# Editing a helical minibinder against a bacterial ferredoxin

The target is a bacterial ferredoxin.

Target sequence: MTNMTHAHSHPDTCFTCAEACERCVTACLEMGDQDSKHHDLTLCIQLCRDCADICTLCGRLDARGSQFSKQFMQLCADVCEACATECEKHADHHAHCKACAEACRRCAEECRQMAN

Starting binder: SELEREIERLIEEFSRAVRRLLREMRREARRTGDEDAVARELARGLRRILRRYLRRIIRYERELYRER

In silico complex, binder last:
């Protein structure tokens, strides 16, 4: 057993973010019936869908050692930060938005560190 | 290779487009104070940029990876 084994990898952080974004989309759609006129989750849904797609590609590039991985990580961080900013507007009332924002902030931070 | 350069070019164009959009949206938000309108423009712009670049990057990168 090595003392240098990490508990997670960066692809795991990307895929966790994508999962949190997909769960957030689903939860927001379930709340968006006619009776929910007091909230506007449209932008959150749209950004989470985009962020999930970007994080999925970022994690796949990293996992297979793609020469384009670091270049893509900067883009991924930018999108994750924008998604997190929107999700944070809803975090007090929507647990999935809170979880998504936290995952996006973590993913963005790791992407910027690894792209350096 | 020519494919490698095309992928690099596409990612750089994608990144520049996203950074420009984010910068413009922050500037517009400060100018107008209408964060909801700016956020709607951000979502619309980002979706358009993703449609232009994302699938092509995926296809070309997968093709290059298979050749290795």
């Amino acid at each position: 057993m090595t003392n240098m084994t990490h508990a997670h990898s960066h692809p795991d952080t990307c895929f966790t973010c994508a999962e949190a974004c997909e769960r957030c989309v689903t939860a927001c759609l379930e709340m968006g019936d006619q009776d929910s006129k007091h909230h506007d989750l449209t932008l959150c849904i749209q950004l989470c869908r985009d962020c999930a797609d970007i994080c999925t590609l970022c994690g796949r590039l990293d996992a297979r050692g793609s020469q384009f991985s670091k270049q893509f990580m900067q883009l991924c961080a930018d999108v994750c930060e924008a998604c997190a900013t929107e999700c944070e507007k809803h975090a007090d009332h929507h647990a999935h938005c809170k979880a998504c924002a936290e995952a996006c902030r973590r993913c963005a931070e790791e992407c910027r560190q690894m792209a350096n | 290779s020519e494919l490698e350069r095309e992928i690099e070019r596409l990612i750089e164009e994608f990144s520049r487009a996203v950074r420009r959009l984010l910068r413009e949206m922050r500037r517009e938000a400060r100018r107008t104070g209408d964060e909801d309108a700016v956020a709607r423009e951000l979502a619309r712009g980002l979706r358009r940029i993703l449609r232009r670049y994302l699938r092509r990057i995926i296809r070309y990168e997968r093709e290059l990876y298979r050749e290795r």

All structures and outcomes here are a model's predictions, plausible but untested by experiment.

## 1. S15→D

S15→D was predicted to destabilize the complex. In the binder's first helix, S15 had only grazed target L75. Aspartate packed against that leucine but brought a negative charge close to target D78, and the repulsion probably outweighed the added contact. The starting design remained the baseline.

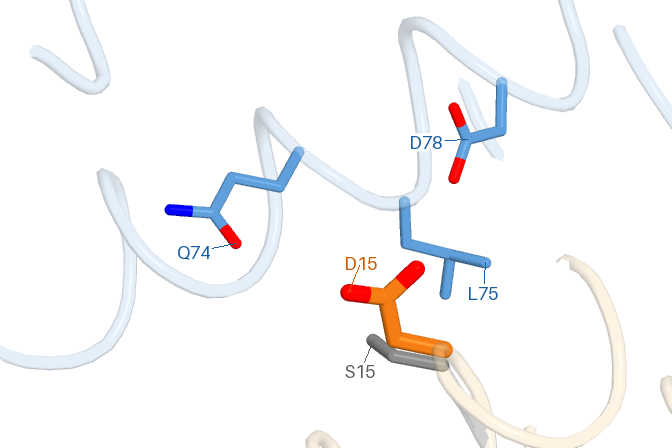
S15→D near target Q74, L75 and D78, with the old side chain gray, the new one orange and target residues blue. Dashes in these pictures mark polar contacts in a single prediction; the description keeps to bonds found in a majority of the models.

## 2. E4→T and I11→L

With E4→T and I11→L, the variant came out far behind in the prediction. Both sit in helix 1. E4 had rested against target Q67, which the shorter threonine scarcely reached. I11 had packed against target F68, Q71 and F72, and leucine, which branches differently, lost F72. Either loss could have mattered.

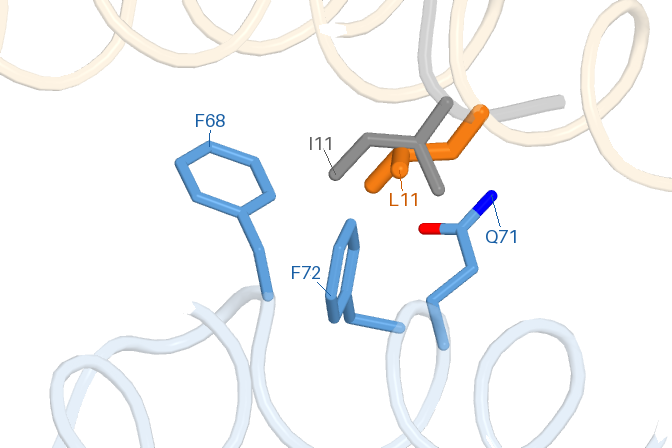
I11→L with target F68, Q71 and F72.

## 3. A43→L and L64→I

In helix 2, A43→L and L64→I were predicted to be very damaging. A43 had sat against target L43 and Q46, and L64 against target F68. The variant could not be placed reliably, so its contacts are unknown. Leucine may have crowded a space suited to alanine, or isoleucine may have fitted the aromatic ring poorly.

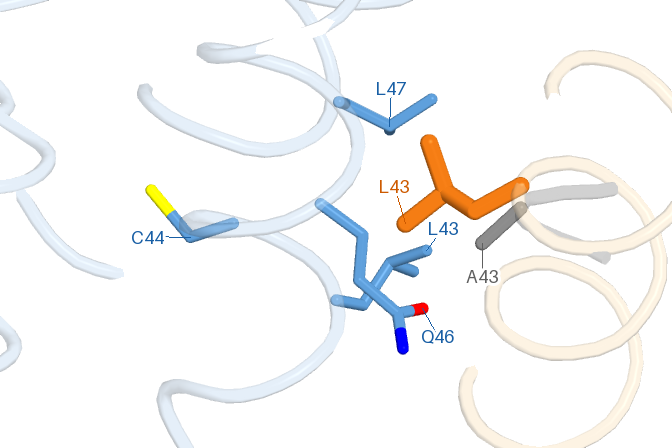
A43→L laid onto the earlier design's pose, with target L43, Q46 and L47.

## 4. I11→S

On its own, I11→S was predicted to destabilize the complex severely, and no dependable binding arrangement emerged. Isoleucine had covered target F68, Q71 and F72. A small, polar serine offers little surface to aromatic rings, which suggests that hydrophobic packing here anchored helix 1.

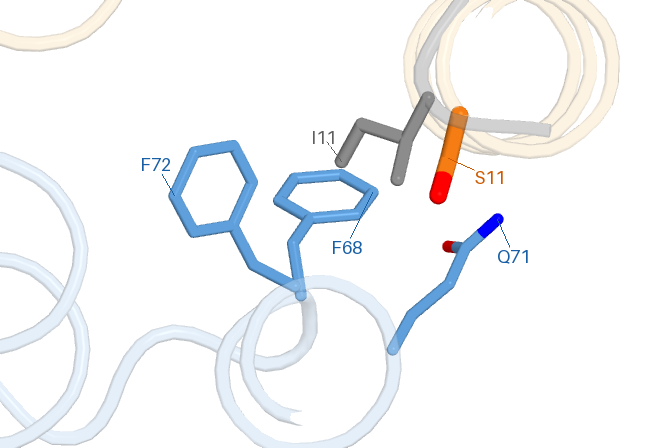
I11→S superimposed on the earlier design's pose, with target F68, Q71 and F72.

## 5. R40→H and L54→F

The prediction put R40→H and L54→F, both in helix 2, far behind the baseline. R40 had brushed target L43, while histidine made no lasting contact. L54 had lightly touched target D53, L57 and F72, and phenylalanine packed on target D53, I54 and L57. The contacts do not clearly explain so large a setback, but the extra packing did not make a better design.

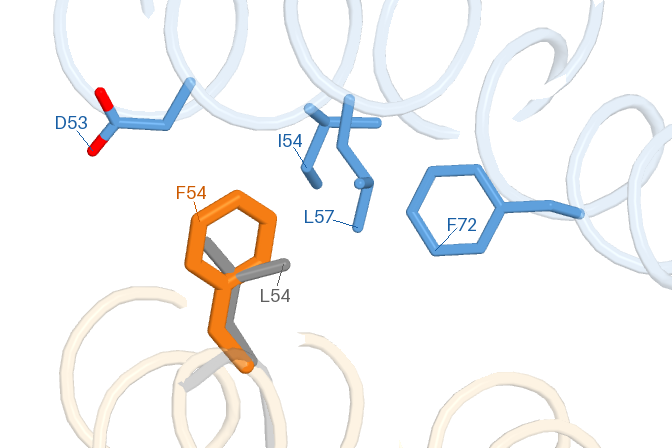
L54→F among target D53, I54, L57 and F72.

## 6. A39→F and L50→Y

Combining A39→F and L50→Y proved highly damaging in the prediction. Along helix 2, A39 had met target L43, and L50 had lain against target D50 and I54. With aromatic rings at both sites, the binder's position became uncertain. One or both may have been too bulky for the helix to sit flush.

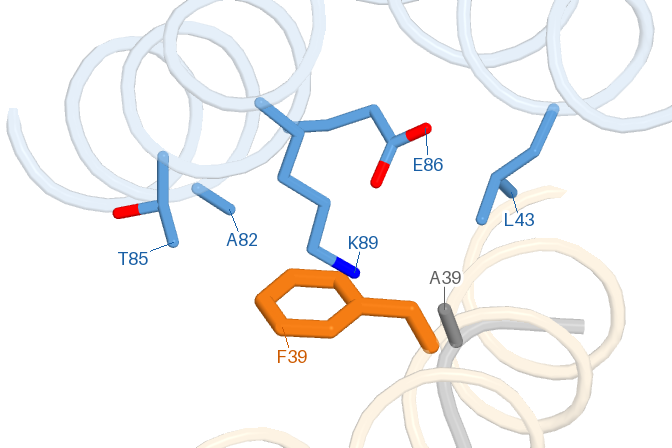
A39→F with target L43, A82, E86 and K89.

## 7. E8→S

E8→S was predicted to stabilize the complex. The helix 1 glutamate had packed on target F68 and made a backbone hydrogen bond with target Q71. Serine gave up the packing, kept that bond and added another to Q71, while binder E4 gained a hydrogen bond to target Q67. A short hydroxyl side chain apparently suited the glutamine's amide better. This variant became the baseline.

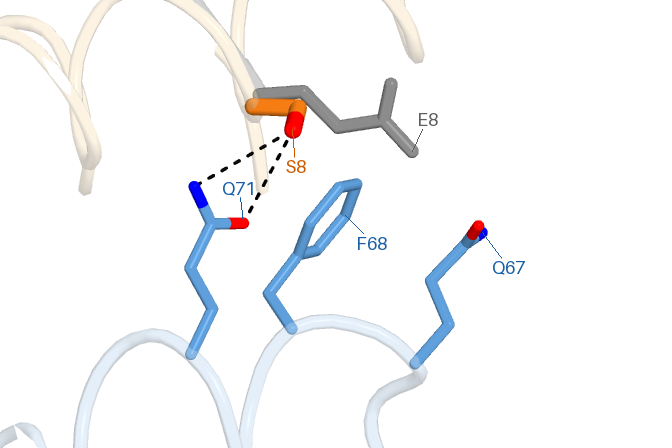
E8→S beside target Q67, F68 and Q71.

## 8. L54→V and E61→L

L54→V and E61→L together were predicted to be strongly destabilizing, leaving the binding geometry unresolved. In helix 2, L54 had made only glancing contacts. E61 had packed on target L61 and F68, formed a salt bridge with target R64 and hydrogen-bonded to target S66. Leucine can make neither polar interaction, a plausible cause, though the smaller valine may have contributed.

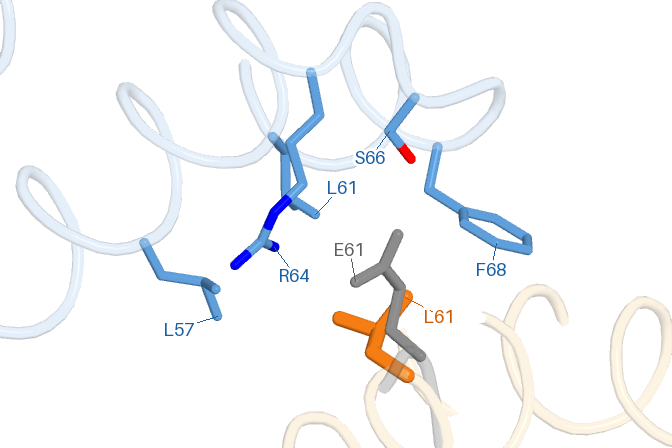
E61→L with target L61, R64, S66 and F68.

## 9. E4→N and I11→T

The variant carrying E4→N and I11→T fell far behind in the prediction and could not be positioned with confidence. Asparagine may have been unable to keep E4's hydrogen bond to target Q67. Threonine is branched like isoleucine but smaller and polar, so it probably covered target F68 and F72 poorly, echoing the serine result.

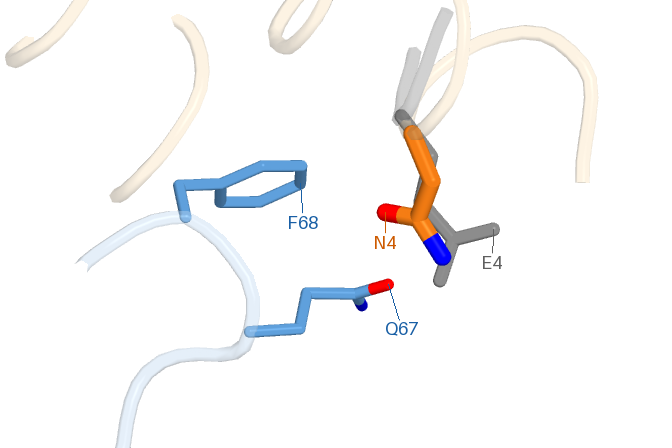
E4→N near target Q67 and F68.

## 10. R44→N

R44→N was predicted to be tolerated, with essentially no change. Neither residue at this helix 2 position held a steady contact with the target, which probably explains why the charge was dispensable. The baseline kept its arginine.

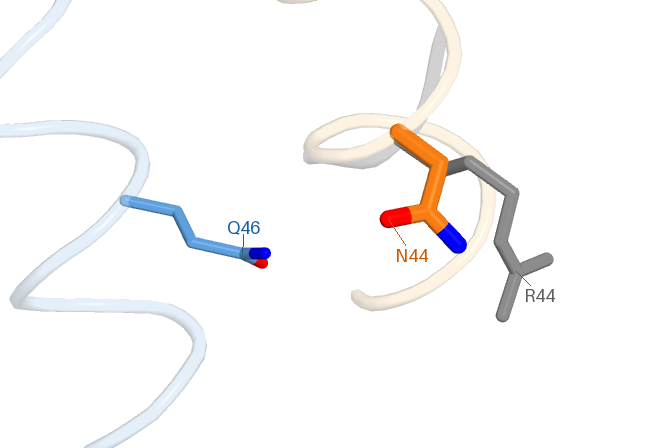
R44→N near target Q46.

## 11. E4→L and L22→N

For E4→L and L22→N, the prediction was a heavy loss of stability, with no trustworthy placement of the binder. Leucine's side chain cannot hydrogen-bond to target Q67 as glutamate's can. Farther along helix 1, L22 had packed against target D78, and the polar asparagine may have filled that space poorly. Their effects could not be separated.

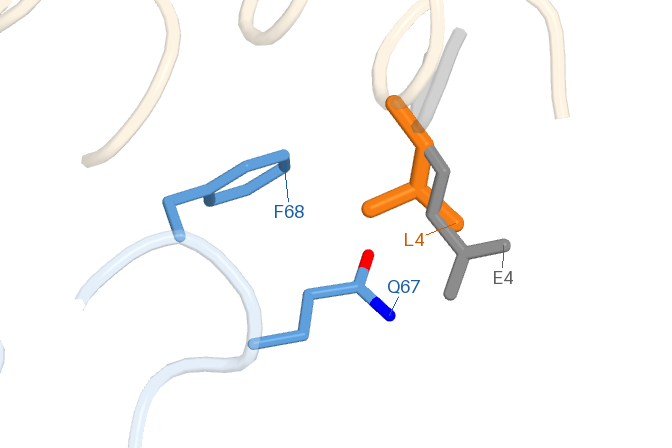
E4→L beside target Q67 and F68.

## 12. I11→Y and S15→N

I11→Y with S15→N came out far behind in the prediction, and how it would dock was unclear. Tyrosine may have been too large for isoleucine's place against target F68, Q71 and F72. Asparagine also added bulk a helical turn away, where serine had skimmed target L75.

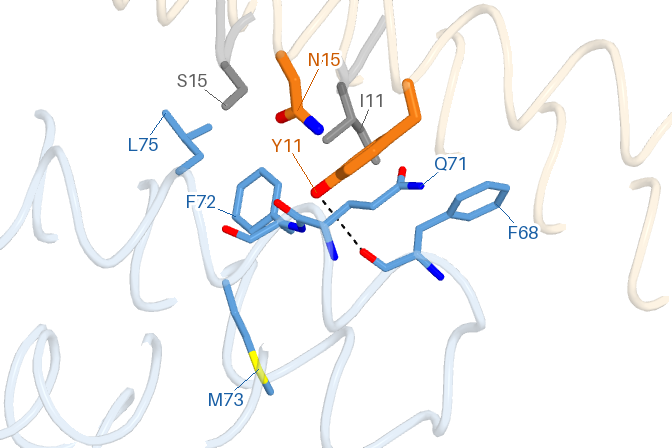
I11→Y and S15→N with target F68, Q71, F72 and L75.

## 13. V18→I and E61→Y

V18→I and E61→Y were predicted to destabilize the complex greatly, yielding no reliable structure for it. V18, in helix 1, had packed on target L75, where even an extra carbon might crowd. Tyrosine, like leucine earlier, removed the charge that paired E61 with target R64. Both results suggest that this salt bridge mattered, though neither isolated it.

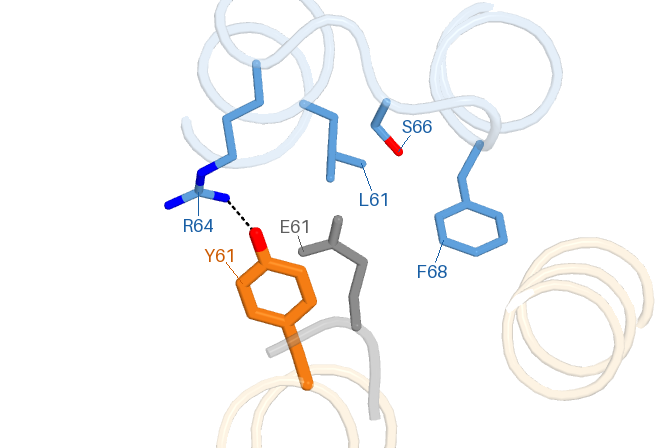
E61→Y with target L61, R64, S66 and F68.

## 14. I7→V and F14→M

The helix 1 edits I7→V and F14→M were predicted to be advantageous. Valine preserved the contact with target F68. Methionine kept phenylalanine's contact with target L75 but lost target I54, while binder L54 gained packing on target I54 and F72. The slimmer, flexible methionine may have made room for helix 2, though valine's share is unknown. Both edits entered the baseline.

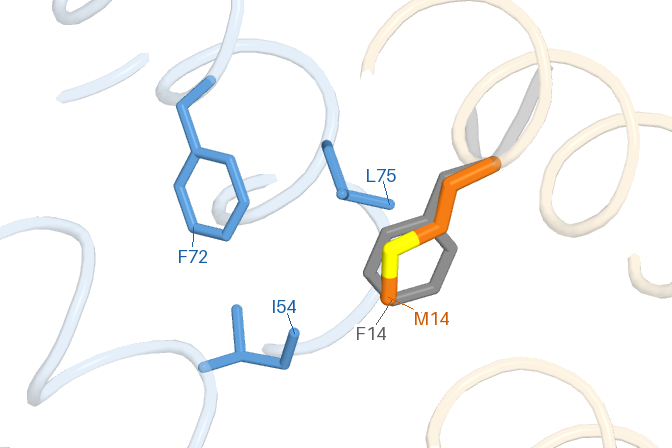
F14→M with target I54, F72 and L75.

## 15. D36→Y and R62→D

D36→Y and R62→D, toward opposite ends of helix 2, came out ahead in the prediction. D36 had sat near the like-charged target D40, whereas tyrosine packed on target H39 and L43. R62 had faced the positive target R60, whereas aspartate formed salt bridges with target R60 and R64. Each edit thus replaced a likely repulsion with a favorable contact, and either or both could explain the gain.

Elsewhere, binder S8 picked up packing on target F68, and binder R68 hydrogen-bonded to the backbone of target R64. Binder A39 and L42 lost their packing on target L43 and L47, respectively. Both edits were carried forward.

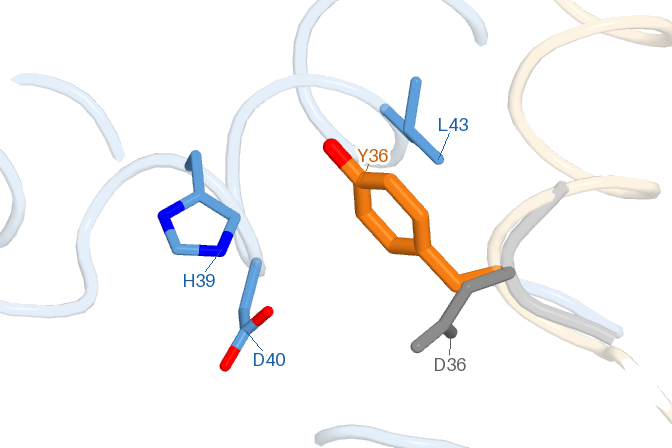
D36→Y with target H39, D40 and L43.

## 16. E4→S and E12→D

The prediction was effectively neutral for E4→S and E12→D. Serine lost glutamate's packing on target Q67 but kept a hydrogen bond to it, suggesting that a long, charged side chain was unnecessary. At position 12, either acid only brushed target Q71. Neither edit was kept.

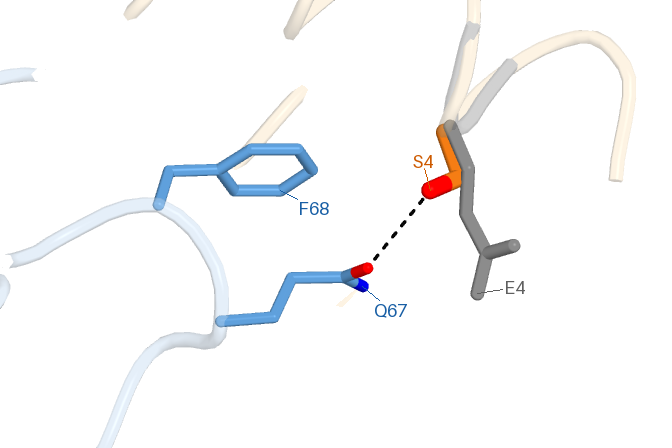
E4→S near target Q67 and F68.

## 17. E12→R and R31→K

E12→R and R31→K were predicted to be tolerated, leaving the baseline in place. Despite the charge reversal, position 12 still only grazed target Q71, and position 31 had no persistent target contact with either residue. These helix 1 sites seemed too peripheral to matter much.

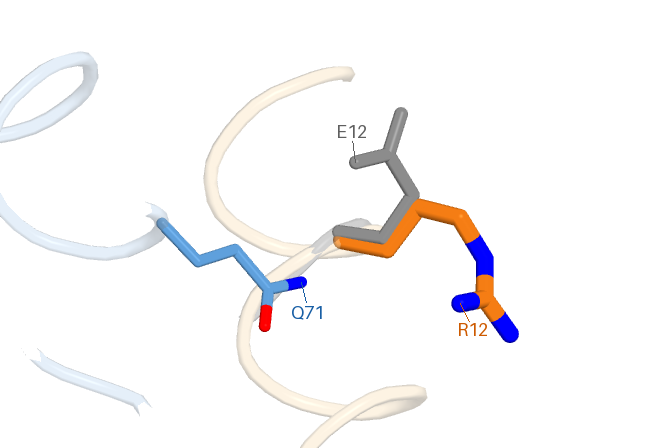
E12→R beside target Q71.

## The final design and what the target favors

The best design was variant 15, carrying I7→V, E8→S, F14→M, D36→Y and R62→D. It came out far ahead of the start in the prediction, with a confidently modelled interface.

Final binder: SELEREVSRLIEEMSRAVRRLLREMRREARRTGDEYAVARELARGLRRILRRYLRRIIRYEDELYRER

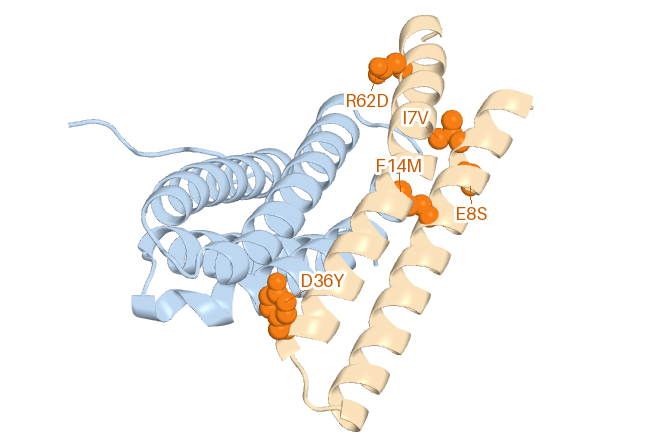
The final complex, with the target pale blue, the binder pale orange and the side chains that differ from the start as orange spheres.

The predictions favor moderately sized hydrophobic side chains along the target's helices. Binder V7, I11 and L64 covered target F68, with I11 also reaching F72. Binder M14 and V18 met target L75, and binder L50 and L54 met target I54. Isoleucine at 11 had the clearest support, since every variant replacing it fared much worse, including serine alone.

Around this core, the predictions favor matched polar partners: serine at binder position 8 for target Q71, a hydrogen-bonding residue at 4 for target Q67, acids at 61 and 62 for the target's R60/R64 patch, and arginine at 47 for target D50. Tyrosine at binder position 36 suited target H39 and L43, while 12, 31 and 44 appeared permissive.

The predictions argue against like charges near target D40, R60 or D78, and against small polar residues at binder position 11. More tentatively, since the evidence came from paired edits, they disfavor removing the charge at 61 or adding bulk at 39, 43, 50 and 54.